Mutants of a minibinder against ribosomal large subunit pseudouridine synthase B

Target sequence: METSIYTGLKFTTSEVNQNFKIKAHTTNKSGKNLNTLLGVSGLIKLVGVEFANKFIERAFNSGQDKHTSKLRSGVRVTFYSH

Starting binder sequence: PSQEEIIAAVINEAREEYEKGGIEGFKKVIDKQEKEVEDAPESEQGARALGVALLEEMLAELS

Structure prediction before any mutation:
Amino acid sequence: METSIYTGLKFTTSEVNQNFKIKAHTTNKSGKNLNTLLGVSGLIKLVGVEFANKFIERAFNSGQDKHTSKLRSGVRVTFYSH
Amino acid sequence: PSQEEIIAAVINEAREEYEKGGIEGFKKVIDKQEKEVEDAPESEQGARALGVALLEEMLAELS
Repeated sequence: METSIYTGLKFTTSEVNQNFKIKAHTTNKSGKNLNTLLGVSGLIKLVGVEFANKFIERAFNSGQDKHTSKLRSGVRVTFYSH
Repeated sequence: PSQEEIIAAVINEAREEYEKGGIEGFKKVIDKQEKEVEDAPESEQGARALGVALLEEMLAELS
């Protein structure tokens, strides 16, 4: 792939690398807390730049340091902005 | 497999089924993957859960 993964991103890489992260937190059947962290480059690779822009825009537009969504599975997805 | 590879596999399955069956295909993958989190090796469960969470967020944008 010769194309930059950041092509079409609406934010500077400095802006998002310093101010945007995704954390999923859940507890499995054994009661163990499971955490997975994803940065902006990983997000773009996984969902594409169009979805990444939307997710980052939502986090930045919330006006809070973080935004957490709780999914039907009980998974909490937290977007950190600052 | 790395955490990112596990997440990618979850998302790619949803993309493929979306091409075949639209939003309903996408929803089927979400339901399937939610069940598979508990059956997966503990080392993979976090990545799979994040993949499902990303699919739920994508579904919200597609709806």

The target is ribosomal large subunit pseudouridine synthase B, or possibly one domain of it, from an unclassified Caudoviricetes virus. Its site combines a strand surface (including I22, A24, T26, T36, L38, L71, V75, V77 and F79) with a helical patch (including L43, L46, V47, F51 and F55). This mostly hydrophobic face also has the basic residues K29, K32, K45, K54, R58 and R72.

The binder has 63 residues in three helices, and helix 3 makes most of its starting contacts. Each mutant is made from the current lead, initially the starting design, and compared with it. All structures and binding outcomes here are computational predictions, and none has been measured.

M58G, in binder helix 3, lowers computed binding. The methionine rests against target V47, F51 and F55, whereas glycine only grazes F55, and binder R15 also loses its contacts with target V47. Removing the side chain probably leaves this hydrophobic patch poorly covered, and glycine may weaken the helix as well. M58 stays.

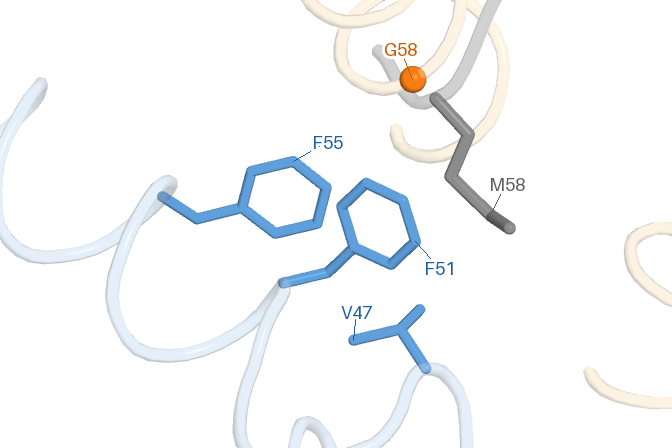
M58G beside target V47, F51 and F55, with the old side chain in gray, the new residue in orange and target residues in blue. Each close-up shows one of several predicted models, with close polar atoms joined by dashes; the discussion ignores those that don't recur across predictions.

With L50M, also in helix 3, the modelled interface improves. Leucine contacts target A24, T36 and L38, and methionine keeps these while reaching I22, K23 and L37. Its longer, unbranched chain seems to fit the strand surface well enough to outweigh losses elsewhere, including the backbone hydrogen bond from binder A47 to target T36. This mutant becomes the current lead.

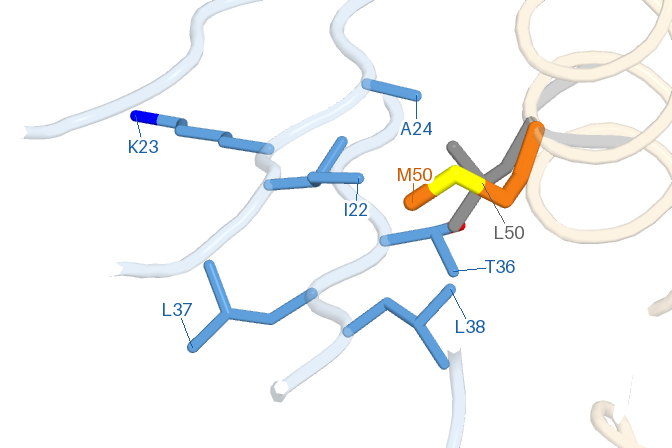
L50M among target I22, K23, A24, T36, L37 and L38.

M50S sends computed binding sharply down. In place of methionine's broad packing, serine makes only faint contact with target A24, T26 and T36, and binder E57 and M58 come away from target F79 and F55, respectively. A small polar side chain apparently cannot fill this space, so M50 is retained.

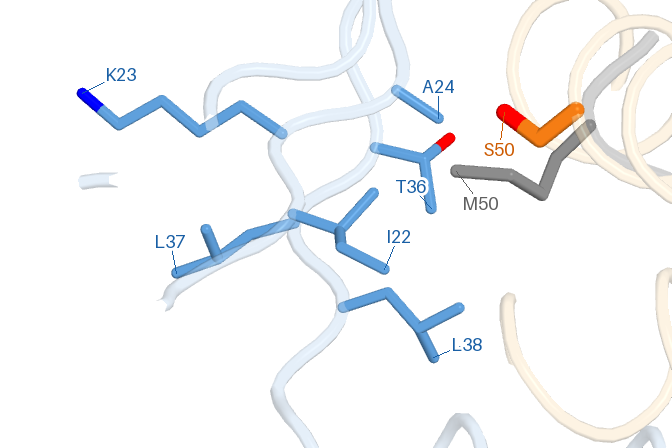
M50S with target I22, A24, T36 and L38.

A60E, near the end of helix 3, leaves computed binding essentially unchanged. Alanine hardly reaches target R58, while glutamate forms a salt bridge with it. That arginine already pairs with binder E57 and E61 in the starting design, so another acid may have little to add. The mutation is not carried forward.

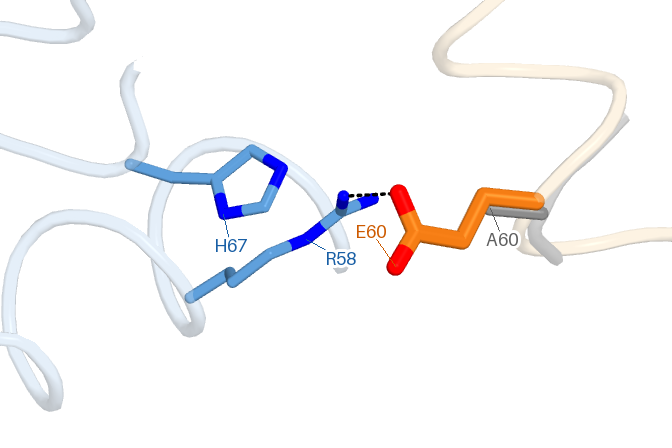
A60E next to target R58 and H67.

In helix 1, I11A is expected to reduce affinity greatly. Isoleucine packs against target L46, which alanine scarcely reaches. Other contacts rearrange too, with binder R15 losing its hydrogen bond to the target V47 backbone and binder L54 moving from target V47 to L43 and F55. The isoleucine's bulk probably both covers L46 and helps seat the binder on the helical patch, and the current lead keeps it.

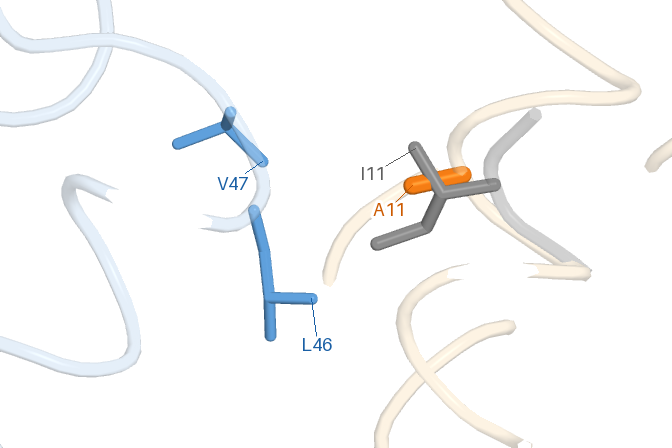
I11A facing target L46 and V47.

The modelled interface deteriorates severely with M58R. Methionine's packing against target V47, F51 and F55 disappears, the arginine finds no stable partner, and the binder docks differently. A likely cause is the cost of stripping water from a charged group to place it on a nonpolar patch. The mutant is set aside.

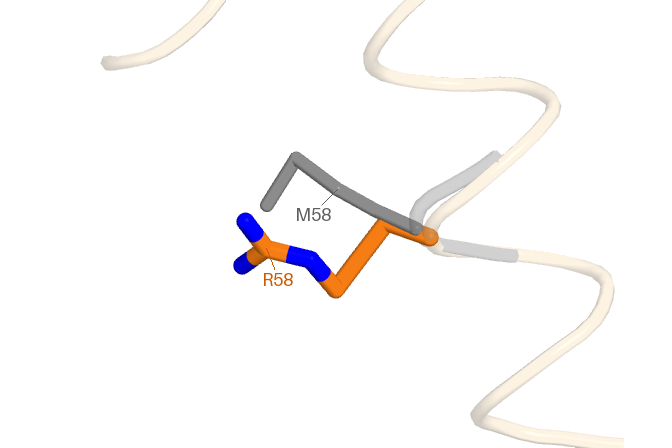
M58R with the old binder overlaid on the new pose and no target residue near enough to draw.

M50K causes a large drop in computed binding. Where methionine lies across target I22, A24, L38 and their neighbors, the lysine mutant cannot be placed reliably, so there are no new contacts to interpret. Lysine is also long and flexible, which suggests that reach helps here only when the side chain is nonpolar. The current lead is unchanged.

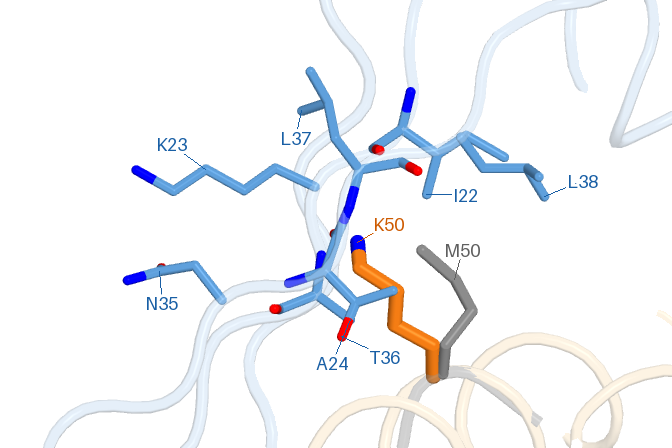
M50K superimposed on the earlier design's pose, with target I22, A24, N35, T36 and L38.

L54K, in the middle of helix 3, is expected to reduce affinity markedly. Leucine contacts target V47, but lysine lies against target L46 in a shifted pose, and binder I7 and I11 both lose their hold on L46. The charge seems poorly tolerated in this hydrophobic part of the interface, so L54 remains.

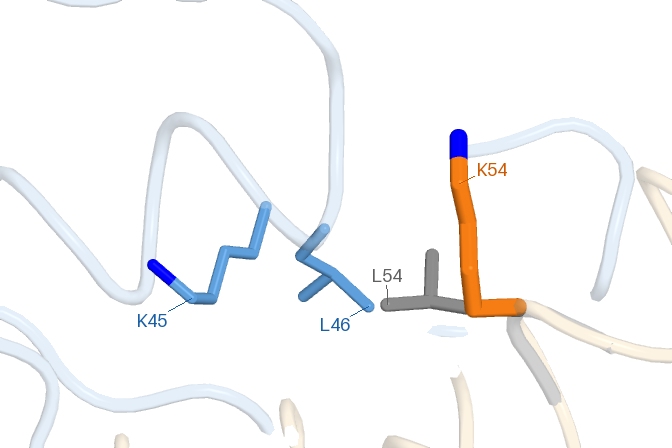
L54K near target K45 and L46, with the old binder overlaid on the new pose.

Computed binding goes down with E42D, at the start of helix 3. Glutamate hydrogen bonds to target N28 and meets target K32 through both packing and a salt bridge. Aspartate keeps only the N28 bond, and binder Q45 loses its own bond to that residue. Since the charge is the same, the shorter reach is the likely problem, and E42 is kept.

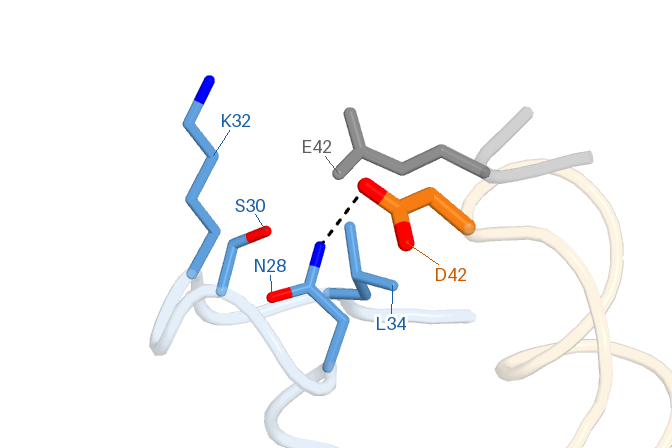
E42D alongside target N28, S30, K32 and L34.

M58K makes the modelled interface deteriorate badly and is not adopted. As with arginine, the binder takes another pose, and the new side chain has no consistent contact to replace those with target V47, F51 and F55. Both results suggest that a positive charge is a poor match for this patch, even on a long side chain.

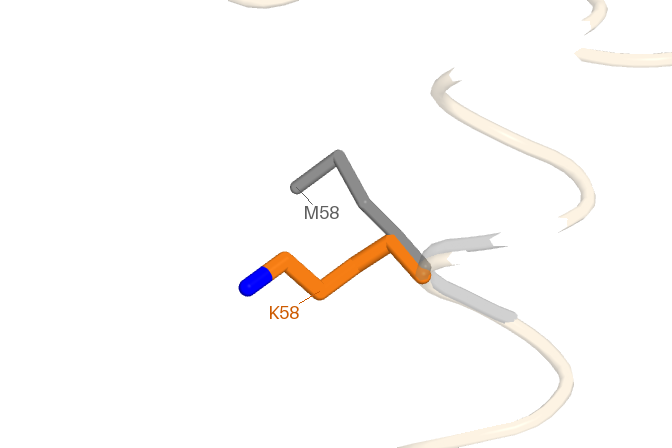
M58K with the old binder superimposed on the new pose, where no target residue is within drawing distance.

With L54Q, computed binding falls steeply. Leucine's contact with target V47 gives way to a glutamine contact with target L46, and the binder sits in a different arrangement. Glutamine is neutral, so this result and L54K together point to the loss of a hydrophobic side chain, beyond any effect of charge. Leucine stays.

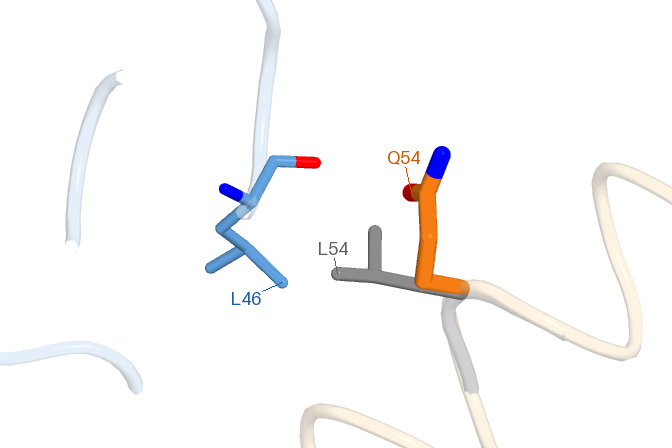
L54Q beside target L46, with the old binder laid over the new pose.

A53W, in helix 3, is expected to reduce affinity. Alanine only brushes target L71, V75 and V77, while tryptophan packs against I22, L71, V77 and F79. Some contacts appear elsewhere, but binder E34, E56 and E57 lose their packing against target S73, L71 and F79, respectively. The large ring may crowd its neighbors, although the contacts alone do not settle the cause. The current lead keeps A53.

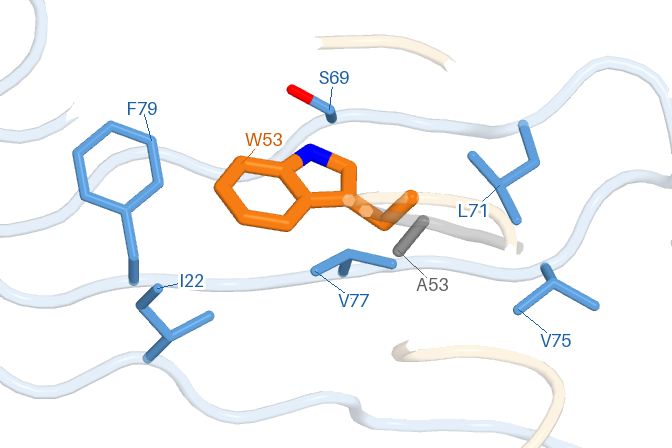
A53W among target I22, S69, L71, V75, V77 and F79.

At the end of helix 3, L62W lowers computed binding. Both leucine and tryptophan lie against target F51, so the larger ring gains no new partner, and binder M58 loses its contact with target F55. The added bulk may disturb nearby packing, and the mutation is dropped.

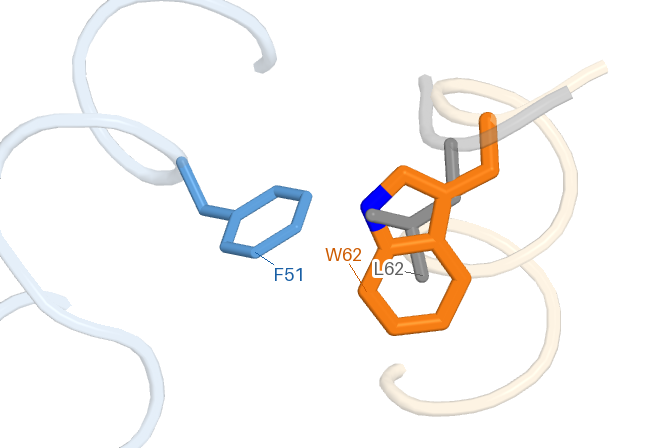
L62W against target F51.

A49Y, in helix 3, is expected to enhance affinity. Alanine makes only glancing contact with target T26 and V75, whereas tyrosine spans T26, N28, L71 and V75. In helix 2, binder I30 gains contact with target R72, and binder E34 with target L71 and the R72 backbone, though other contacts lapse, including that of binder M50 with target L37. The ring appears to fill vacant space, with a character that suits this mix of polar and nonpolar residues. The mutant, carrying both L50M and A49Y, becomes the current lead.

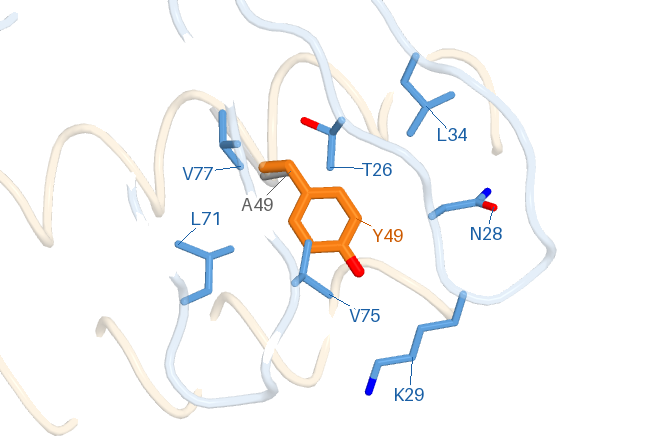
A49Y with target T26, N28, L71 and V75.

The modelled interface deteriorates with Y49G. Tyrosine's packing is replaced by marginal contact with target L71, V75 and V77, and binder I30 and E34 lose contacts with target R72 and S73, respectively. Helix 1 gains hydrogen bonds, but these apparently do not compensate. The result supports a space-filling role for Y49, which is retained.

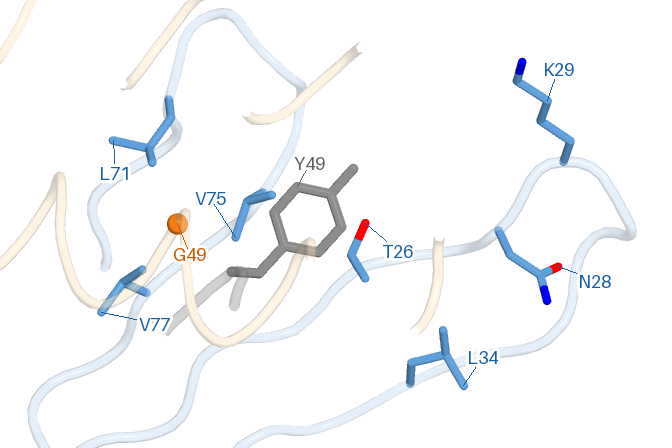
Y49G near target T26, N28, L71, V75 and V77.

Computed binding holds about steady with E4N, near the start of helix 1. Glutamate packs against target L38 and forms a salt bridge with target K45, while asparagine just skims L37 and L38. These peripheral contacts seem to contribute little, perhaps because water competes for them. E4 stays in the current lead.

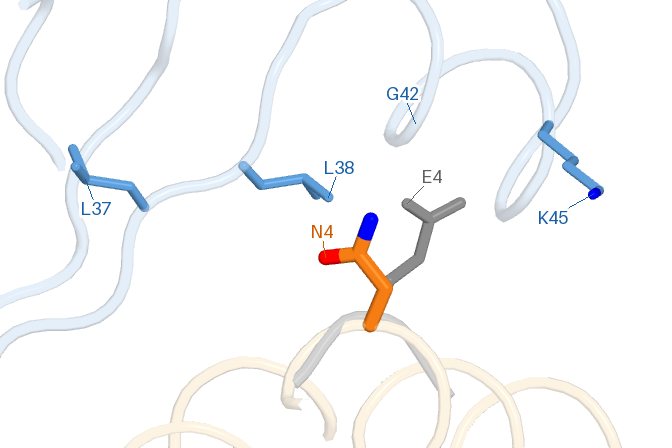
E4N beside target L37, L38, G42 and K45.

The best design overall is the starting binder with L50M and A49Y. Its computed binding is far above that of the start, and its interface is predicted with confidence.

Final binder sequence: PSQEEIIAAVINEAREEYEKGGIEGFKKVIDKQEKEVEDAPESEQGARYMGVALLEEMLAELS

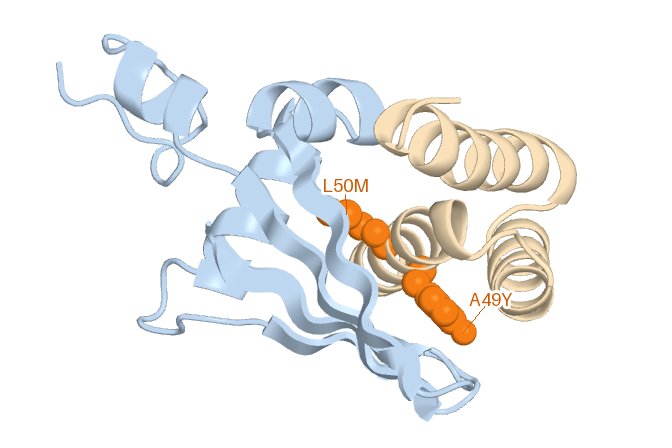
The whole final complex, with the target in pale blue, the binder in pale orange and the side chains of binder Y49 and M50 as orange spheres.

Against this target, the predictions favor a helix with a well-fitted hydrophobic face. Over the strands, binder position 50 does best with a long, flexible, nonpolar methionine reaching target I22, A24, T36, L38 and F79. Position 49 does best with a tyrosine spanning target T26, N28, L71 and V75. On the helical patch, the models favor keeping binder I11 against target L46, binder L54 near target L43, and binder M58 against target F51.

Around that face, acidic binder residues complement the target's basic ones. Binder E42 appears to need its full length to reach target K32. Binder D31 and E56 pair with target R72, and binder E57 and E61 with target R58, although no mutant tests these acids directly. Adding a salt bridge at binder position 60 or removing one at position 4 makes little predicted difference.

The changes to avoid in the binder, according to the models, are charged or polar side chains at 50 and 54, positive charge at 58, and very small residues at 11, 49, 50 or 58. Extra bulk seems to help only where there is room for it, since tyrosine is favored at 49 while tryptophan is disfavored at 53 and 62.